# Side-chain swaps in a nanobody against a plasmid stabilization system protein

The target is a plasmid stabilization system protein: MSFQVRLNKKIRSILFSLPRSHQVRIGGLIDKLSENPYPSKARFVAISSANFDIKKCKGHQTRFRVQLGEYRLIYEVDEPNQLVLILKLDTRGDAY

The starting nanobody, numbered sequentially along its chain, is: EVQLVESGGGLVQAGGSLRLSCVASGITSSRLSMAWYRQPPGNERDWVATIFSSIKFYADSVKGRFTVSRDNAKNTLYLQMNSLEPEDTATYYCWDQDTDIWGQGTLVTVSS

Backbone model:
Amino acid sequence: MSFQVRLNKKIRSILFSLPRSHQVRIGGLIDKLSENPYPSKARFVAISSANFDIKKCKGHQTRFRVQLGEYRLIYEVDEPNQLVLILKLDTRGDAY
Amino acid sequence: EVQLVESGGGLVQAGGSLRLSCVASGITSSRLSMAWYRQPPGNERDWVATIFSSIKFYADSVKGRFTVSRDNAKNTLYLQMNSLEPEDTATYYCWDQDTDIWGQGTLVTVSS
Repeated sequence: MSFQVRLNKKIRSILFSLPRSHQVRIGGLIDKLSENPYPSKARFVAISSANFDIKKCKGHQTRFRVQLGEYRLIYEVDEPNQLVLILKLDTRGDAY
Repeated sequence: EVQLVESGGGLVQAGGSLRLSCVASGITSSRLSMAWYRQPPGNERDWVATIFSSIKFYADSVKGRFTVSRDNAKNTLYLQMNSLEPEDTATYYCWDQDTDIWGQGTLVTVSS
């Protein structure tokens, strides 16, 4: 099962303004989302393989967030169309 | 050490299709971002499409007609160009963001 990941021009601009190490990590997240955009329910998988802590957004059925160090990415899954829409890439989580 | 070689250019009638390839050599790790640019005769080089990880971006002028893709196993970037128009006539260049290396280009000519 494979999902197409999309983002708009604003988020593209933010992504390419980041240092390369951050871009590499976000690229890894995108690869994971294209294969399986949902949180893992397996406890051991979260420890051994996931660099990504995916959580569902409150009040939303298909919207998720991932904390990536100082960055937070919010996306929505459109399962009927097999799409993942990146909605927000925030360079500050909560301490700002 | 890193070299990009484009191929697949040529003469095609309007409405036709072409598939460009860009083979990268001298690369030892997976690539994050690669792009296609084009330079119409007598004009500046314009962005066409970018692939970042599995995400694809397109210039408005080619959206819906062109598809960028890549095969990491073959170190090859592709550009599928459909519904070609005379305004698509240009030298097409492959760019690798990781190394900031450009290919030498492949000429596409779309006749009316």

Every structure and binding effect described here is computed rather than measured.

## Step 1: S53→P

The first swap, S53→P, replaces a CDR2 serine that rests against target G27 and I30 and hydrogen-bonds to D31 and the G27 backbone. Predicted binding is reduced, so the starting design remains the current lead. No reliable complex emerges, plausibly because proline cannot donate hydrogen bonds and constrains the loop.

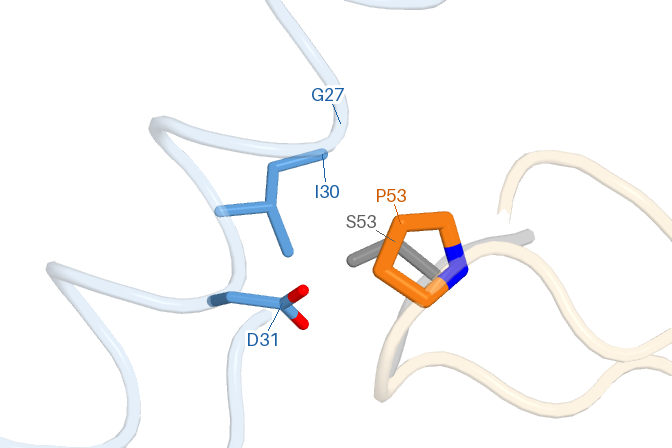
S53→P is shown near target G27, I30 and D31, with the old side chain gray, the new one orange and target residues blue. These views use one predicted model apiece and draw its polar contacts as dashes; the description keeps to bonds found in a majority of the models.

## Step 2: L32→V

L32→V shortens a CDR1 side chain that touches target Q23 and V24. Predicted binding is essentially unchanged, and the swap is not kept. Valine reaches only V24, suggesting that leucine's contact with Q23 is dispensable.

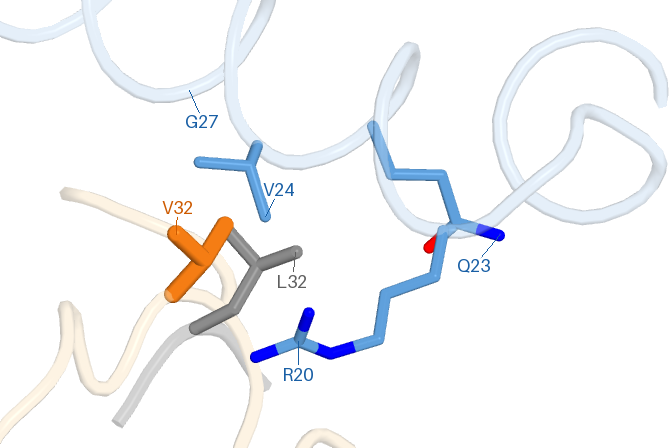
L32→V is shown beside target R20, Q23, V24 and G27.

## Step 3: S33→D/F57→L

S33→D/F57→L alters a CDR1 serine that grazes target F16 and a CDR2 ring lying against target L7, R12 and F16. With predicted binding about the same, the current lead stands. The aspartate forms a salt bridge with target R20, but the leucine misses L7, other hydrophobic contacts lapse, and binder R31 approaches the like-charged R20. Gains and losses may cancel.

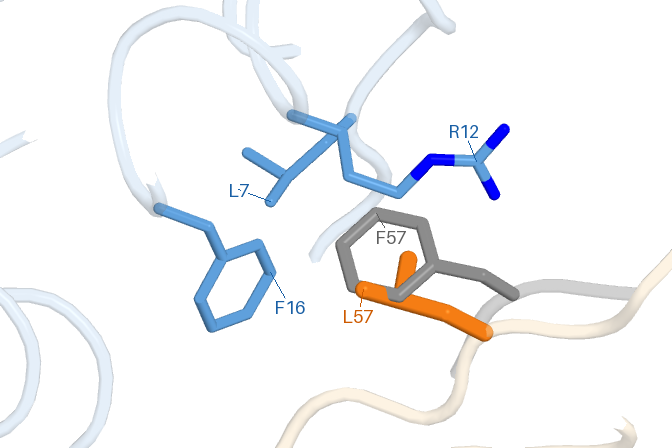
F57→L appears with target L7, R12 and F16.

## Step 4: S33→R/T99→A

S33→R/T99→A changes the same serine at the edge of target F16, along with a CDR3 threonine that has no lasting target contact. Predicted binding is improved, and this becomes the current lead. The arginine lies against F16, the alanine makes no stable contact, and binder S54 gains a hydrogen bond to target D31. Arginine's long, cationic side chain may suit the aromatic ring, although neither swap is tested alone.

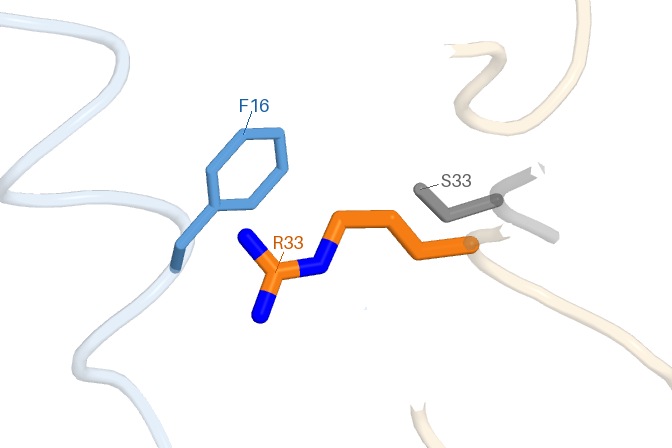
S33→R is drawn beside target F16.

## Step 5: R33→L/I55→A

R33→L/I55→A replaces the arginine on target F16 and a CDR2 isoleucine nestled among target V5, L7 and I30. The pair reduces predicted binding and is dropped. Leucine still meets F16, but alanine retains only I30, and binder F52 loses F16. Thinner hydrophobic packing is a likely cause, and either swap could contribute.

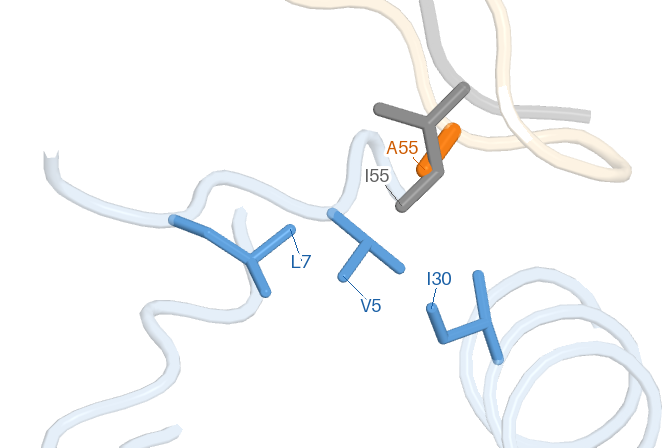
I55→A is shown with target V5, L7 and I30.

## Step 6: L32→V

L32→V again trims the leucine touching target Q23 and V24, now next to binder R33. This time predicted binding is improved, and valine joins the current lead. It contacts V24 alone, as before, while binder S54 loses its hydrogen bond to target D31. These contacts do not explain the gain, which appears to depend on the swaps from step 4.

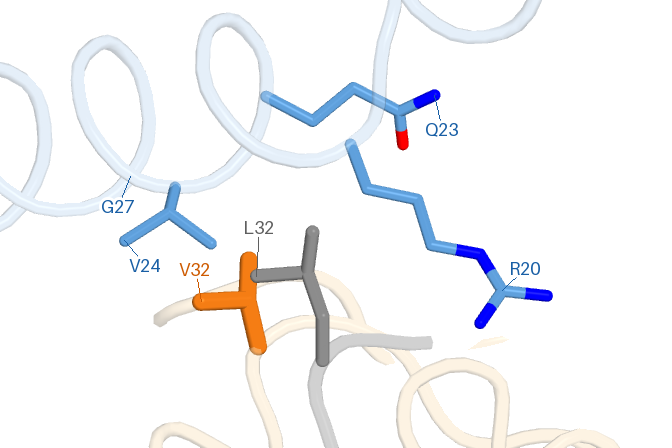
L32→V appears among target R20, Q23, V24 and G27.

## Step 7: F52→W

F52→W enlarges the CDR2 ring seated among target L15, F16, Q23, G27 and I30. Predicted binding is sharply reduced, so phenylalanine stays. The variant cannot be placed reliably on the target. Glycine's lack of a side chain probably leaves a hollow at G27 that fits a phenyl ring but not an indole.

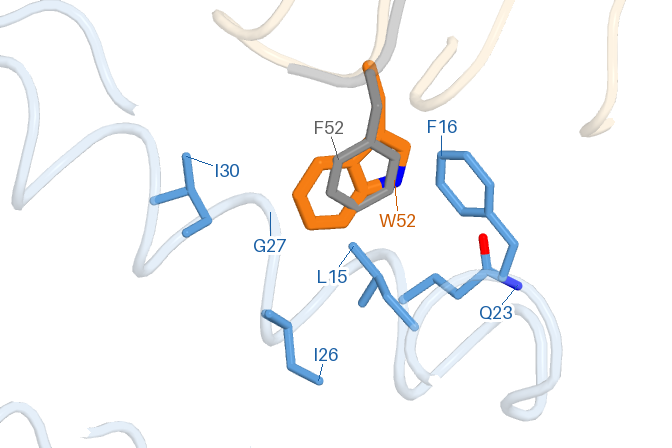
F52→W is drawn with target L15, F16, Q23, I26, G27 and I30.

## Step 8: S29→V/D98→E

S29→V/D98→E changes a CDR1 serine without a regular target partner and a CDR3 aspartate that now only brushes target R20. The result is greatly reduced predicted binding, and neither swap is retained. Valine finds no partner and glutamate still only brushes R20, so the contacts leave the loss unexplained.

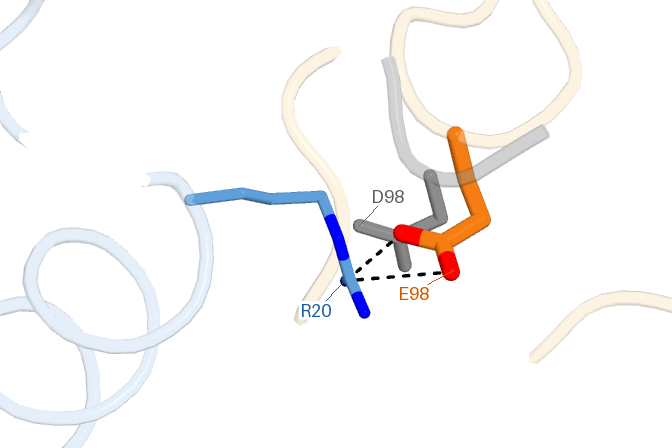
D98→E is shown near target R20.

## Step 9: R33→V

R33→V puts a short, branched residue in place of the arginine on target F16. Predicted binding is strongly reduced, and the current lead is kept. No dependable bound structure is found. This lone swap suggests that arginine's reach or charge matters, and that hydrophobicity is not enough.

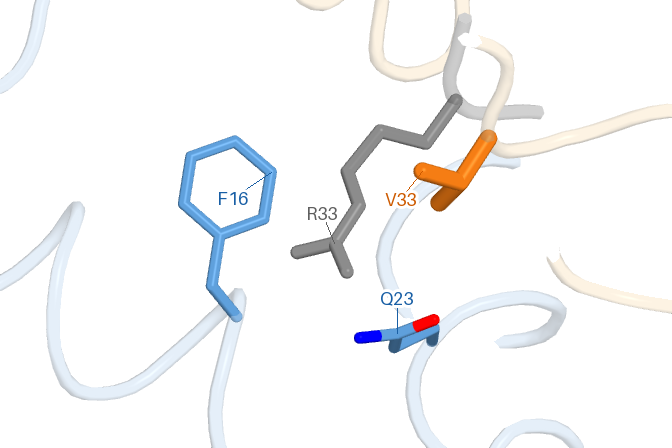
R33→V appears beside target F16 and Q23.

## Step 10: S30→P/R33→N

Within CDR1, S30→P/R33→N replaces a serine skimming target V24 and the arginine against target F16. The variant is set aside with much reduced predicted binding. Its placement is uncertain: proline may distort the loop, asparagine may be too short to cover F16, or both.

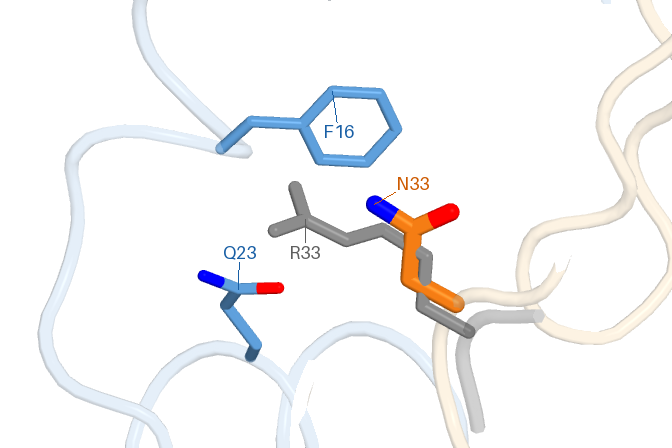
R33→N is drawn with target F16 and Q23.

## Step 11: S30→R/S54→T

S30→R/S54→T alters two peripheral serines, the first lightly touching target V24 and the second, in CDR2, target I30 and D31. Predicted binding hardly changes, and the pair is not adopted. Arginine settles against V24, while threonine only skims target V5, I30, D31 and S34. Such contacts presumably add little.

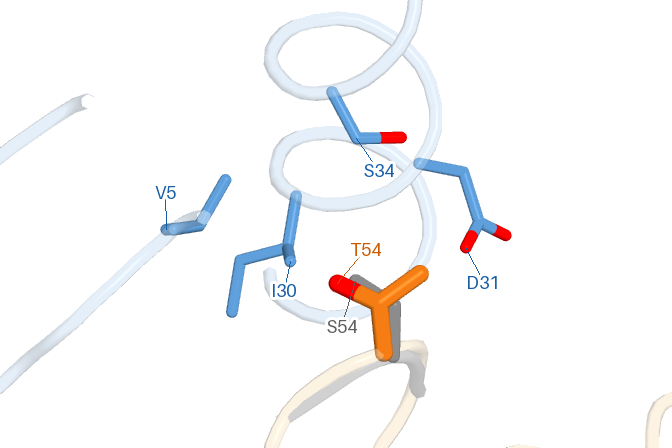
S54→T is shown near target V5, I30, D31 and S34.

## Step 12: Q97→H/D98→E

In CDR3, Q97→H/D98→E replaces a glutamine hydrogen-bonded to target Q23 and the aspartate grazing target R20. Improved predicted binding makes this the current lead. Histidine lies against R20, glutamate lightly touches R20 and target V24, and binder R33 takes over hydrogen bonding to Q23. This rearrangement may engage R20 while keeping Q23 satisfied, though the credit belongs to the pair.

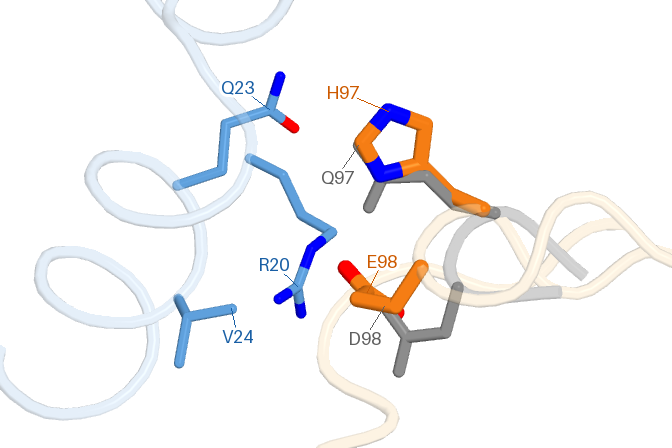
Q97→H/D98→E appears with target R20, Q23 and V24.

## Step 13: F52→Y/S53→H

F52→Y/S53→H changes the ring among target L15, F16, Q23, G27 and I30, and the serine bonded to target G27 and D31. Predicted binding is severely reduced, and both swaps are discarded. Yet tyrosine keeps the ring's contacts and adds hydrogen bonds to the Q23 and G27 backbone, while histidine preserves serine's bonds. The contacts do not account for the loss, which might reflect crowding or the cost of burying polar groups.

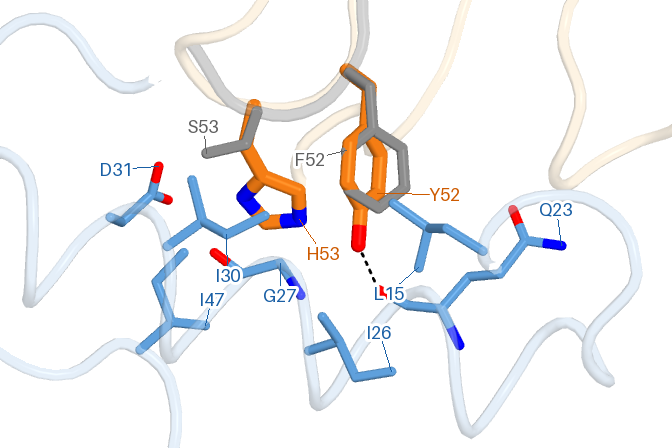
F52→Y/S53→H is shown with target residues including Q23, G27, I30 and D31.

## Step 14: V32→D/R33→N

V32→D/R33→N replaces the valine on target V24 and the arginine that engages target F16 and Q23. A large reduction in predicted binding leaves the current lead in place. No convincing complex is obtained, perhaps because a carboxylate suits the nonpolar V24 poorly and asparagine cannot span arginine's partners.

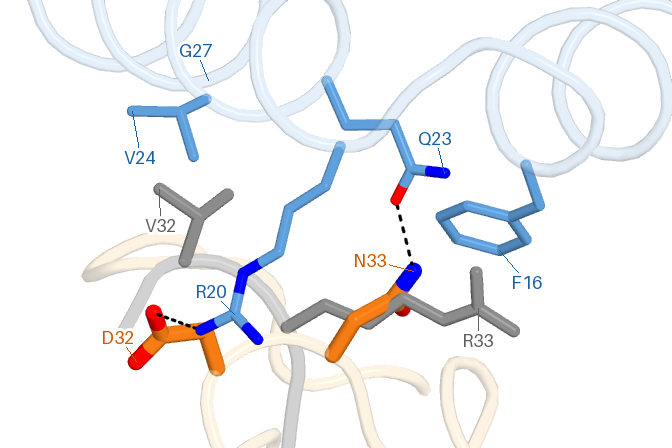
V32→D/R33→N is drawn near target F16, R20, Q23, V24 and G27.

## Step 15: R33→G

R33→G removes the side chain that rests on target F16 and hydrogen-bonds to Q23. Predicted binding is greatly reduced, so arginine is retained. The bound arrangement is unresolved; lost contacts and a more flexible backbone are both plausible causes.

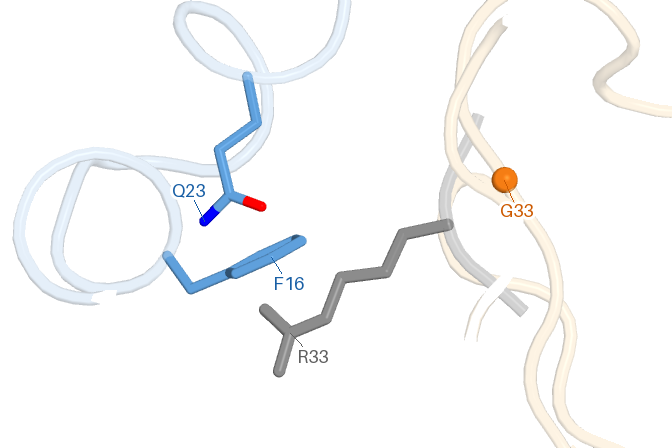
R33→G appears beside target F16 and Q23.

## Step 16: V32→I/H97→Q

V32→I/H97→Q enlarges the valine on target V24 and reverts the histidine on target R20. Together they reduce predicted binding and are not carried forward. Isoleucine adds target G27, glutamine touches R20 and bonds to target Q23, and binder S30 loses V24. The added contacts do not explain the decline, though both swaps move away from earlier favorable changes.

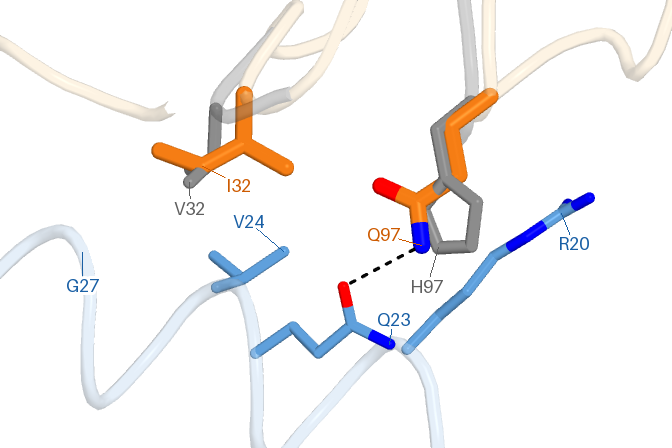
V32→I/H97→Q is shown with target R20, Q23, V24 and G27.

## Step 17: S30→R

S30→R, now alone, replaces a serine that has come to rest against target V24. Predicted binding is improved, and the swap enters the current lead. Arginine trades V24 for a salt bridge with target D31. That charge pairing, absent in step 11, probably supplies the gain.

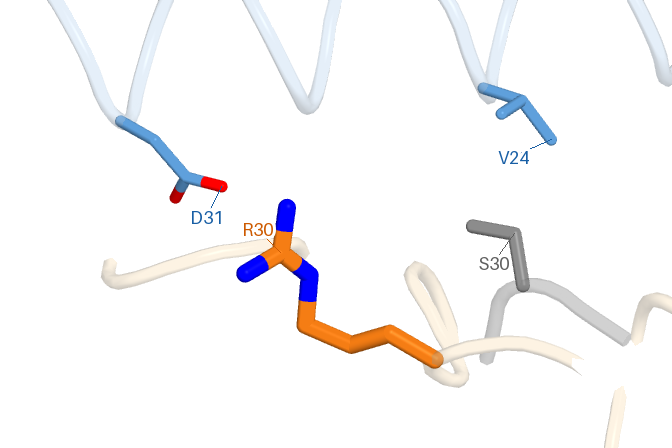
S30→R is drawn with target V24 and D31.

## Step 18: S29→V/M34→W

S29→V/M34→W enlarges two CDR1 residues that lack persistent target contacts. Predicted binding is effectively unchanged, and the current lead stands. Neither new side chain engages the target, which likely explains the indifference.

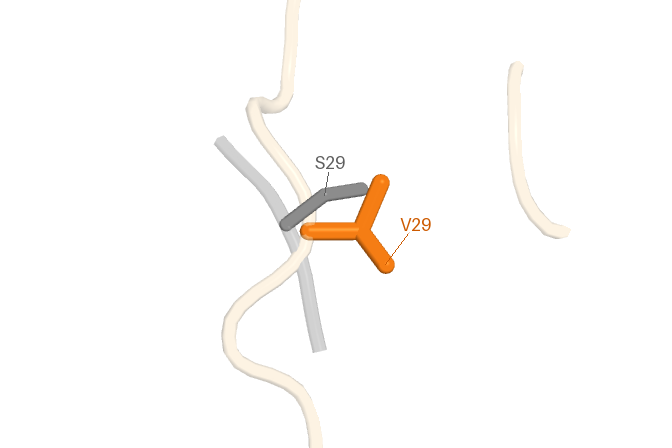
S29→V is shown with no target residue close enough to draw.

## What the predictions favor

The best design comes from step 17 and carries S30→R/L32→V/S33→R/Q97→H/D98→E/T99→A. Its interface is modelled with confidence, and its predicted binding is greatly improved over the start.

Its sequence is: EVQLVESGGGLVQAGGSLRLSCVASGITSRRVRMAWYRQPPGNERDWVATIFSSIKFYADSVKGRFTVSRDNAKNTLYLQMNSLEPEDTATYYCWDHEADIWGQGTLVTVSS

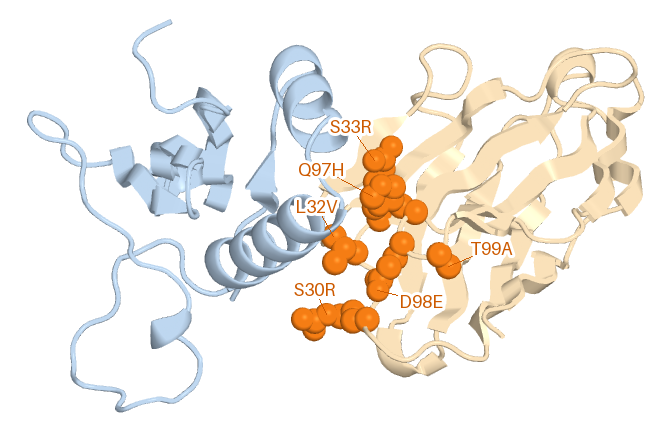
The final complex shows the target in pale blue and the binder in pale orange, with side chains that differ from the start as orange spheres.

The predictions favor a hydrophobic CDR2 core on this largely helical site. Binder F52 sits among target L15, F16, Q23, I26, G27 and I30, while the small, polar S53 bonds to target G27 and D31. Bulky nonpolar residues at binder positions 55 and 57 extend the packing toward target V5, L7 and R12.

Around this core, the preferred binder has arginine at 33 to span target F16 and Q23, a compact valine at 32 against target V24, and arginine at 30 to pair with target D31. Histidine at 97, introduced with glutamate at 98, meets target R20, and framework D60 pairs with target K9, although D60 is never varied.

The predictions disfavor larger rings at binder position 52, proline at 53, and short replacements for R33. Alanine at 55, aspartate at 32 and proline at 30 are also suspect, but appear only in paired swaps. Extra hydrogen bonds do not guarantee better predicted binding, and a neutral swap can become favorable once its neighbors change.